The target was Immunity protein 8 from Deinococcus hopiensis.

Target sequence: MSSGWSAGTERLPHPYNYGVTYQAEIQSWNIFGDWREPEEYEPADQQDFNLILQFEVGFLGEVGNEVFSIHVASLRFLQRSLLESRVVPLVQSIIVEQWDFSQIRRAIEDHLSNQQYENWEQLQRRTRLIGRSEFD

Starting minibinder sequence: PSPTEVVIQQVKELAEHKGVDPEIIDRLIDLLKELPNPRKAWTVLQLLKKGDLTPEEFDRLMEGYRNSKTPEEFQIFVKKLQ

Folding the sequences together gives this model.
Amino acid sequence: MSSGWSAGTERLPHPYNYGVTYQAEIQSWNIFGDWREPEEYEPADQQDFNLILQFEVGFLGEVGNEVFSIHVASLRFLQRSLLESRVVPLVQSIIVEQWDFSQIRRAIEDHLSNQQYENWEQLQRRTRLIGRSEFD
Amino acid sequence: PSPTEVVIQQVKELAEHKGVDPEIIDRLIDLLKELPNPRKAWTVLQLLKKGDLTPEEFDRLMEGYRNSKTPEEFQIFVKKLQ
């Protein structure tokens, strides 16, 4: 078994075992700018917030990972933003009615786990549909 | 603030919350600022979330942070520390 290197190194194809696919794994979570664990975090208003959630993704049983960021915004936050600005451009985001980390985590996990991956590029591309890479 | 500064502040606040010796916190934060690297600082943050470290383990952590040339080398080092 070759020793892996961390996610975020130069993207290059490399040999894969014939017929092998990989499962995505989220290895850690972080709220940008707050030391509290997402499981214990409570915004001041659970129905009106906007924050950045970070997560570390890699392949189950393999060395290497990459950190991605996603905006998590409540519907009410976006409604207020639209009243102020009329147009709010969306960046890779999850929109929720209220803060519920278990539901947010499941949605992100389901997005990644609904397919298998042949290589790192496929995982990165799939994850970039919902989040911004630390290397973007 | 820079991504590194944000992570360093998170490390400081978490260590304070866990009751880590203020002298150890000061040394750790000084190191992270002296040799800024957001991914290595992230690894420190995740390690502190997983459990408590002894003063000796903090010393080894800081030595590993200083000696590791890449975030990948530091991640490998941290796994051995656990």
């Amino acid at each position: 078994m070759s020793s892996g290197w961390s996610a975020g190194t130069e993207r290059l194809p490399h040999p894969y075992n014939y017929g092998v696919t990989y499962q995505a794994e989220i290895q850690s979570w972080n709220i940008f700018g707050d030391w509290r664990e997402p499981e214990e975090y409570e915004p001041a208003d659970q129905q009106d917030f906007n924050l950045i959630l970070q997560f570390e993704v890699g392949f189950l049983g393999e060395v290497g990972n990459e950190v991605f960021s996603i905006h998590v915004a409540s519907l009410r936050f976006l409604q207020r933003s639209l009243l102020e600005s009329r147009v709010v451009p969306l960046v890779q985001s999850i929109i929720v009615e209220q803060w519920d980390f278990s539901q947010i985590r499941r949605a992100i996990e389901d997005h990644l786990s609904n397919q298998q991956y042949e290589n790192w590029e496929q995982l990165q591309r799939r994850t970039r549909l919902i989040g911004r890479s630390e290397f973007d | 603030p820079s991504p590194t500064e944000v992570v360093i502040q998170q490390v400081k606040e978490l260590a304070e919350h866990k009751g880590v010796d203020p002298e150890i916190i000061d040394r750790l934060i000084d190191l992270l600022k002296e040799l800024p690297n957001p991914r290595k600082a992230w690894t420190v943050l995740q390690l502190l979330k997983k459990g408590d470290l002894t003063p000796e383990e903090f010393d080894r952590l800081m030595e590993g942070y200083r000696n590791s040339k890449t975030p990948e080398e530091f991640q490998i080092f941290v796994k051995k520390l656990q």

Every structure and binding effect here was computed, judged from a model's view of the interface rather than measured.

## Variant 1: Q75E

Let's begin in the binder's fifth helix, where Gln75 just brushed the target's Glu56 and Asn65. Swapping it for glutamate was predicted to be damaging. No reliable pose emerged, though an acid may have been unwelcome beside Glu56.

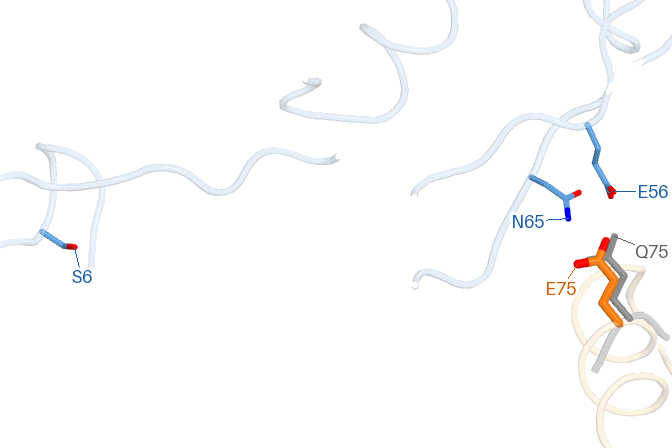
Q75E near the target's Ser6, Glu56 and Asn65, with the old side chain gray, the new one orange and target residues blue. The close-ups each come from a single predicted structure, whose polar contacts are dashed; the text counts only contacts that most of the models share.

## Variant 2: R39E

In helix 3, the binder's Arg39 formed salt bridges with the target's Glu56 and Glu134, hydrogen-bonded to Asn65 and rested on Val67. With glutamate here, the design was predicted to bind far more weakly. The model could not place it confidently; presumably, reversing the charge turned attraction into repulsion.

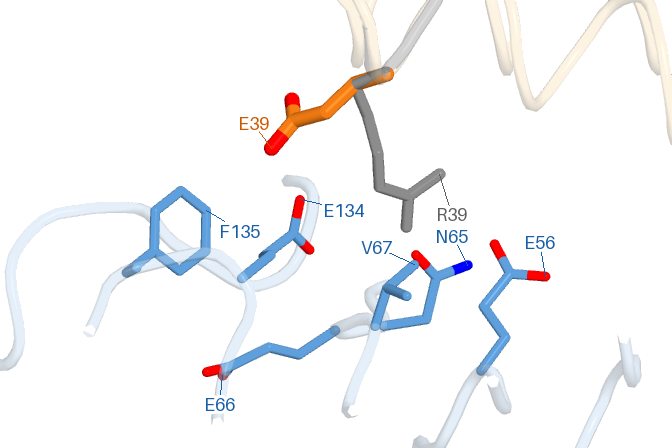
R39E, overlaid on the parent's pose, with the target's Glu56, Asn65, Val67 and Glu134.

## Variant 3: V6A and K49L

The binder's Val6, in helix 1, lay against the target's Phe32. Its Lys49, in helix 3, hydrogen-bonded to Asn30 and the Trp29 backbone and leaned on Glu37. Together, the swaps were predicted to diminish binding sharply, and left no dependable pose. Alanine offers less surface and leucine's side chain cannot hydrogen-bond, so either could have been responsible.

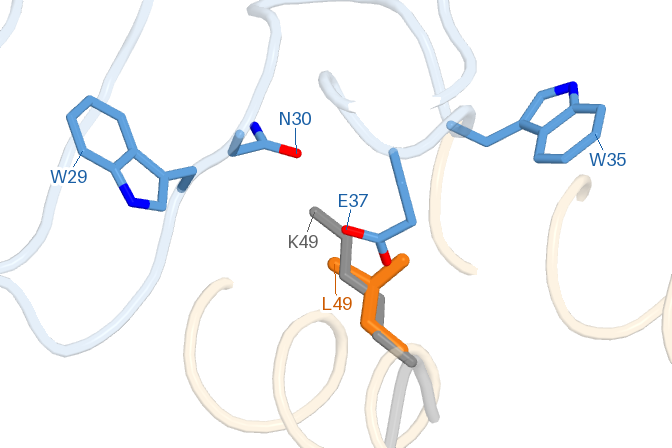
K49L, overlaid on the parent's pose, with the target's Trp29, Asn30, Trp35 and Glu37.

## Variant 4: P3E and L45M

Pro3, at the start of the binder's first helix, had no lasting target contact, while Leu45 in helix 3 grazed the target's Asn30. This pair was predicted to be advantageous and became the parent sequence. Glu3 now lay against the target's Phe32, and Met45 against Asn30. Longer, flexible side chains probably reached the surface better, but we cannot divide the credit.

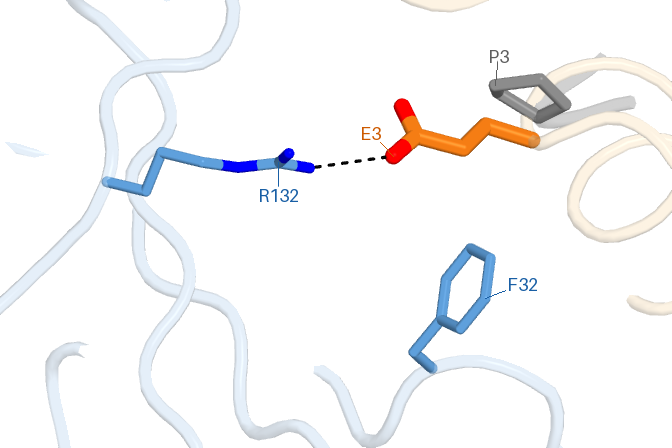
P3E beside the target's Phe32 and Arg132.

## Variant 5: Q75E

In the new parent, the binder's Gln75 hydrogen-bonded to the target's Glu56 and Asn65. This time glutamate was predicted to be tolerated, with no real change, and the parent stayed. Glu75 kept the Asn65 bond but sat near the like-charged Glu56, and the binder's Arg39 lost its packing on Val67. The contacts don't explain the milder result, but the acid helped in neither background.

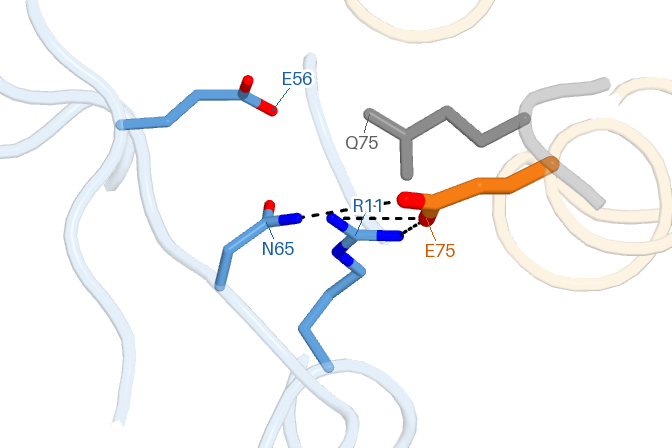
Q75E with the target's Arg11, Glu56 and Asn65.

## Variant 6: V7L

Back in helix 1, the binder's Val7 made no consistent contact with the target. Leucine was predicted to boost binding, and it joined the parent sequence. Leu7 only skimmed the target's Asn30 and Gln54, which hardly accounts for the gain. Leucine's greater preference for helices may have contributed.

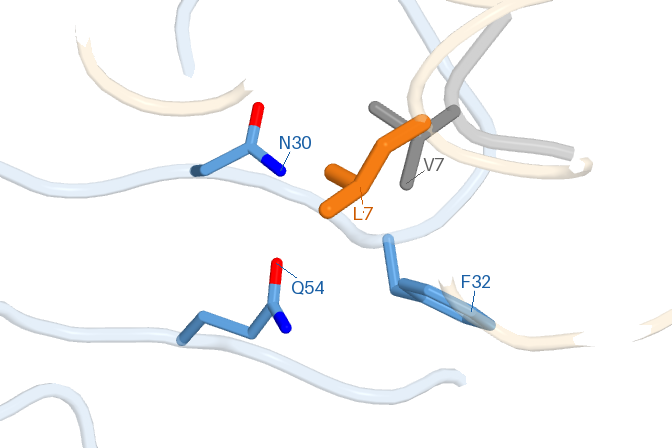
V7L near the target's Asn30, Phe32 and Gln54.

## Variant 7: E23K

What about reversing a charge in helix 2, where the binder's Glu23 had no regular partner on the target? The swap was predicted to be neutral and was not kept. Lys23 found no partner either, so this position probably lay too far away for its charge to matter.

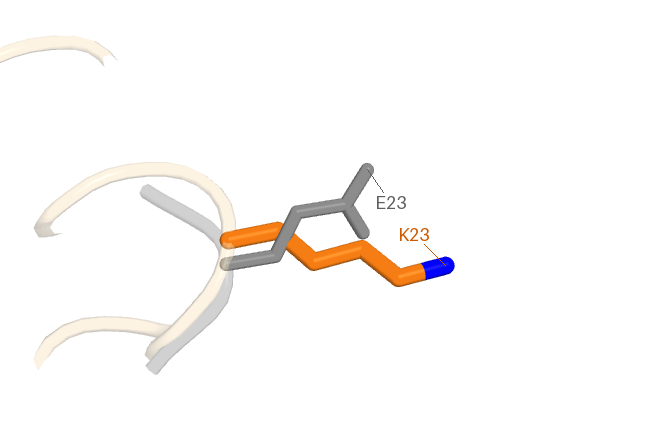
E23K, with no target residue close enough to draw.

## Variant 8: E3L

By now, the binder's Glu3 both rested on the target's Phe32 and formed a salt bridge with Arg132. The leucine variant was predicted to bind more weakly. Leu3 still met Phe32, and the binder gained hydrogen bonds from Arg39 to the Asn65 backbone and from Trp42 to Ser28. Apparently, these could not make up for the missing salt bridge.

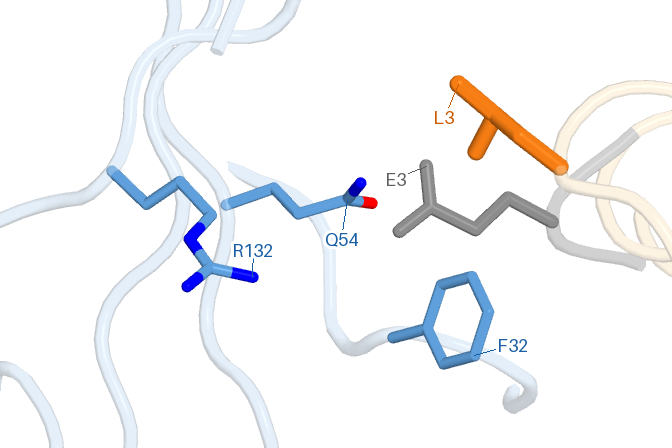
E3L with the target's Phe32, Gln54 and Arg132.

## Variant 9: M45Y and E72D

The binder's Met45 sat against the target's Asn30, and Glu72, in helix 5, lightly touched Ser6 and Thr9. Changing both was predicted to diminish binding. Tyr45 kept the Asn30 contact and added a hydrogen bond to it, and Arg39 gained one to the target's Asn65 backbone, while the shorter Asp72 fell out of contact. Tyrosine's bulk or aspartate's shorter reach may have been the cost.

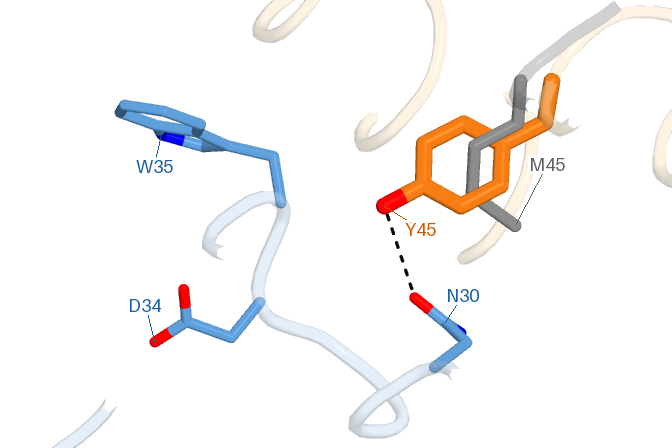
M45Y beside the target's Asn30, Asp34 and Trp35.

## Variant 10: R39M

We return to the binder's Arg39, which paired with the target's Glu56 and Glu134, bonded to Asn65 and lay against Trp5, Val67 and Glu134. Methionine was predicted to be severely damaging. It still packed against Val67 and Glu134, but the polar links vanished, as did the bond from the binder's Gln75 to Asn65. Taken with R39E, this suggested that the acidic patch needed a positive partner.

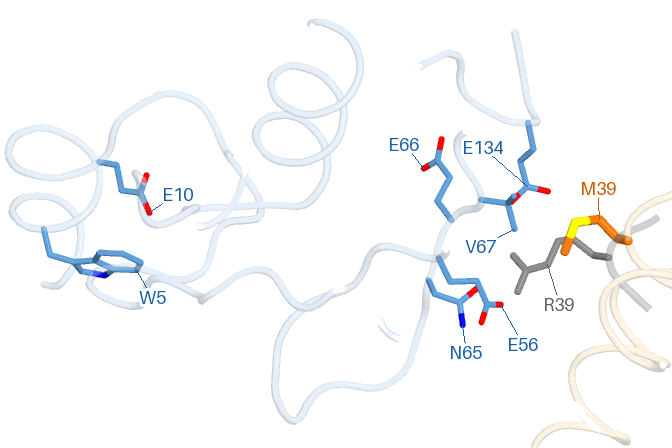
R39M among the target's Trp5, Glu56, Asn65, Val67 and Glu134.

## Variant 11: Q10N

Gln10, in the binder's first helix, hydrogen-bonded to the target's Asn30 and the backbone of Ile31, Gly33 and Asp34. Shortening it by one carbon gave a design predicted to bind more weakly. Asn10 held on to Gly33 and Asp34 but lost Asn30 and Ile31, and the binder's Met45 moved from Asn30 to Trp35. Spanning this stretch seemed to require glutamine's length.

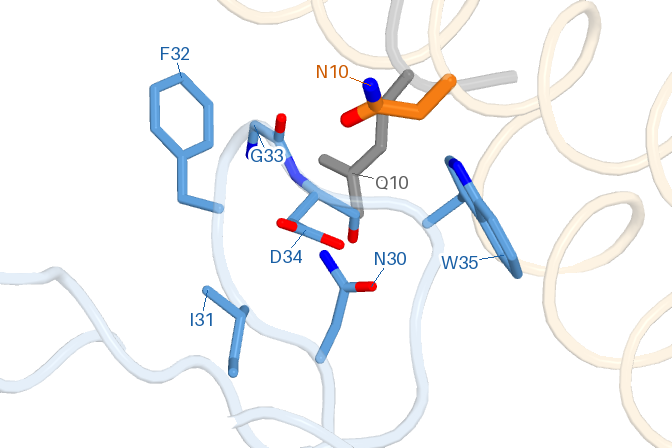
Q10N along the target's stretch from Asn30 to Trp35.

## Variant 12: H17W

Farther along that helix, the binder's His17 rested on the target's Trp35. Tryptophan in its place was predicted to be damaging. Trp17 also rested on Trp35, so the contacts leave the loss unexplained; the larger ring found no additional partner.

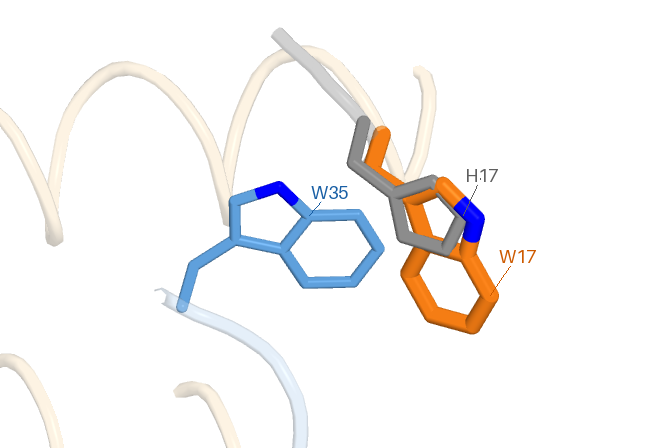
H17W beside the target's Trp35.

## Variant 13: K49I

The binder's Lys49 bonded to the target's Asn30 and Trp29 backbone, and now also formed a salt bridge with Glu37. Isoleucine was predicted to diminish binding greatly, and no trustworthy pose was found. Like leucine earlier, it lacked the charged amino group this polar site probably needed. Here, the loss could be assigned to position 49 alone.

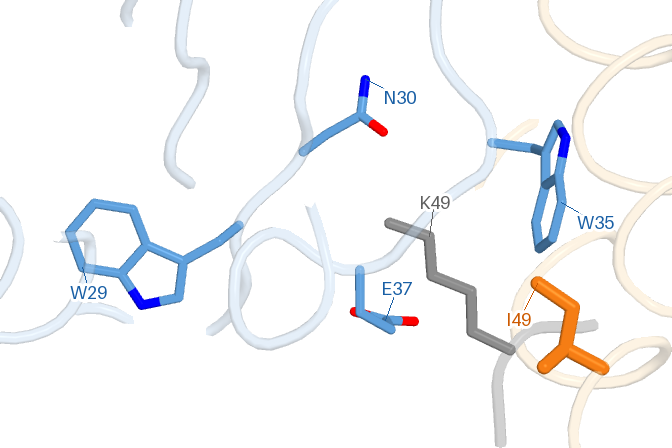
K49I, overlaid on the parent's pose, with the target's Trp29, Asn30, Trp35 and Glu37.

## Variant 14: H17L and Q46S

The binder's His17 met the target's Trp35, and Gln46, in helix 3, met Ser28. With both swapped, the design was predicted to bind much more weakly. Leu17 stayed on Trp35, but Ser46 scarcely reached Ser28, and the binder's Leu14 lost Trp35. Thinner packing may have outweighed new hydrogen bonds from Glu3 to the target's Gln54 and from Arg39 to its Asn65 backbone. Neither swap was tested alone.

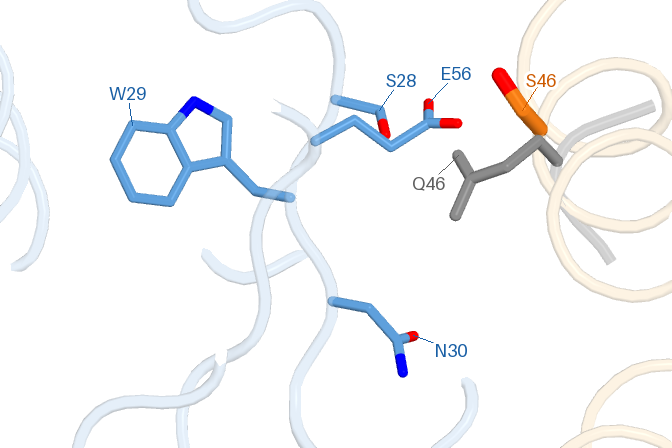
Q46S near the target's Ser28, Trp29, Asn30 and Glu56.

## Variant 15: E3Q and H17W

Here the binder's Glu3, which touched the target's Phe32 and paired with Arg132, was changed along with His17, the neighbor of the target's Trp35. The combination was predicted to be damaging. Gln3 lost the salt bridge and only grazed Phe32 and Gln54, while Trp17 remained on Trp35. Losing the charge may have hurt, as with E3L, but H17W could have explained the result by itself.

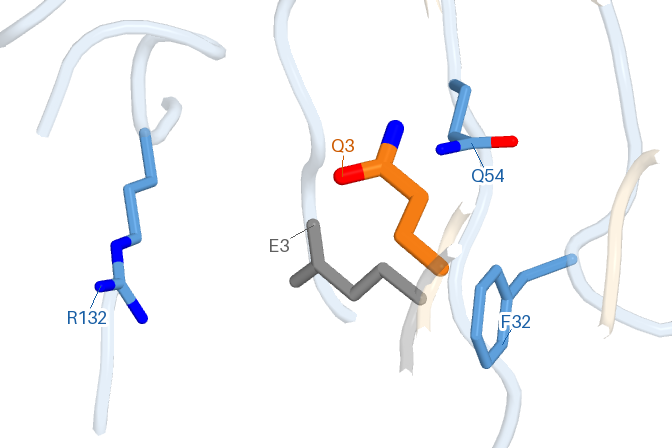
E3Q with the target's Phe32, Gln54 and Arg132.

## Variant 16: E13R and L14P

Glu13 and Leu14, adjacent in the binder's first helix, both lay against the target's Trp35. These swaps were predicted to diminish binding drastically. The pose shifted: Arg13 bonded to the target's Gly33 backbone, and Pro14 hardly reached Trp35. The binder's Trp42 gained contact with Ser28, but Glu3 left Phe32, and Gln10 lost Asn30 and Ile31. Proline, a helix breaker, was the likelier cause, though it was not isolated.

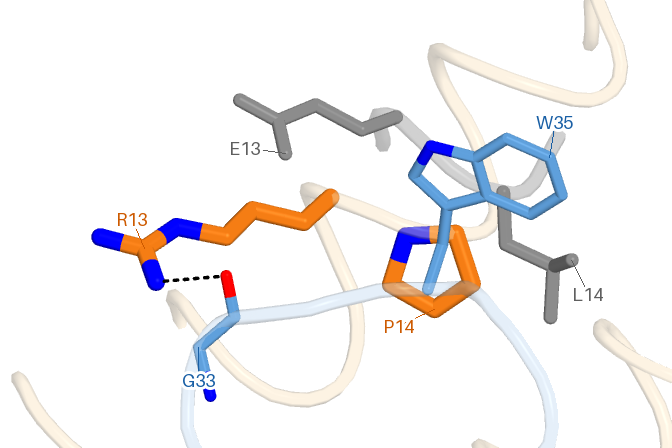
E13R and L14P beside the target's Gly33 and Trp35.

## Variant 17: V6T

The binder's Val6 sat on the ring of the target's Phe32. Threonine was predicted to be tolerated, without a gain, so valine stayed. Thr6 made the same contact, probably because it shares valine's size and branched shape.

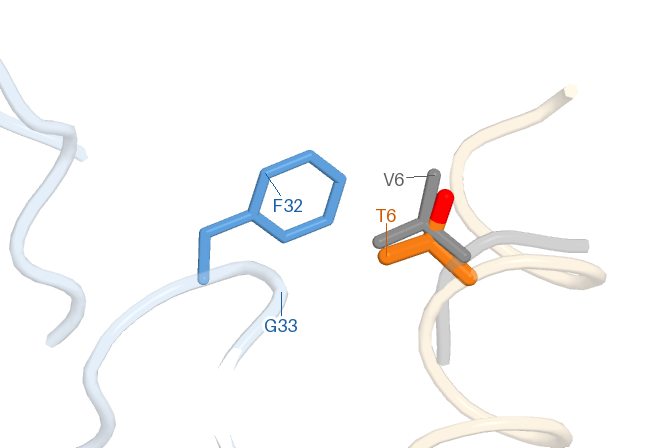
V6T near the target's Phe32 and Gly33.

## Variant 18: P38F

In helix 3, the binder's Pro38 made only glancing contact with the target's Trp5. The phenylalanine variant was predicted to bind more tightly and became the parent sequence. Phe38 packed against the target's Val67 and Glu134. The binder's Arg39 gained a bond to the Asn65 backbone and Trp42 engaged Ser28, although Met45 left Asn30. The ring likely covered surface that proline could not reach.

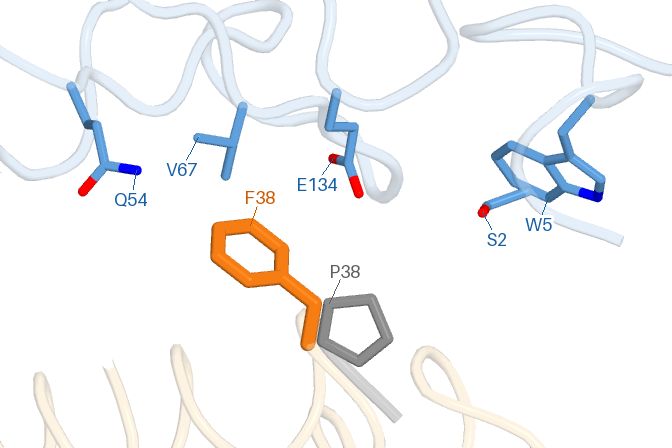
P38F among the target's Ser2, Trp5, Gln54, Val67 and Glu134.

## What the predictions favor

That left a best design carrying P3E, V7L, P38F and L45M. It had a confidently modelled interface and was predicted to bind far more tightly than the start.

Final sequence: PSETEVLIQQVKELAEHKGVDPEIIDRLIDLLKELPNFRKAWTVMQLLKKGDLTPEEFDRLMEGYRNSKTPEEFQIFVKKLQ

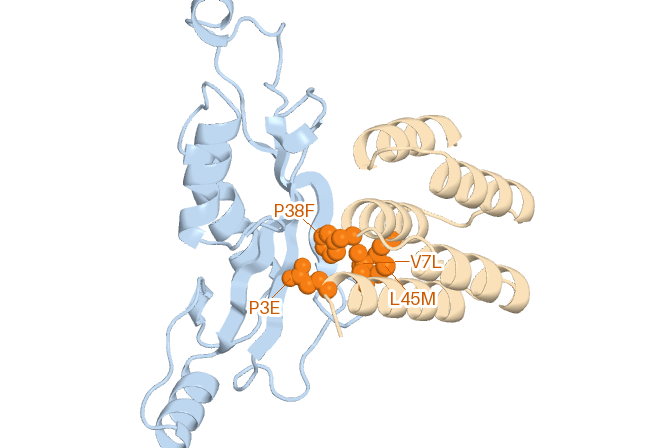
The final complex, with the target pale blue, the binder pale orange and side chains that differ from the start as orange spheres.

So what did this target want? Above all, the predictions favored long, positive side chains in the binder's third helix: Arg39 for the target's Glu56 and Glu134, and Lys49 for Glu37 and the Trp29 backbone. Beside them, Phe38 supplied an aromatic ring against Val67 and Glu134. The binder's Trp42, never varied, spread across the target's strands, with Gln46 on Ser28 and Met45 ending up on Trp35.

In the binder's first helix, the predictions favored glutamine at 10 for its reach, leucine at 7, and valine or threonine at 6 against the target's Phe32. Glutamate was preferred at 3, although its salt bridge to Arg132 was not seen in the final model. The binder's Glu13, Leu14 and His17 gathered around the target's Trp35.

The predictions argued against losing the positive charge at binder position 39 or 49, shortening Gln10 or putting tryptophan at 17. Less firmly, they warned against proline in the middle of helix 1 and an acid at 75, beside the target's Glu56.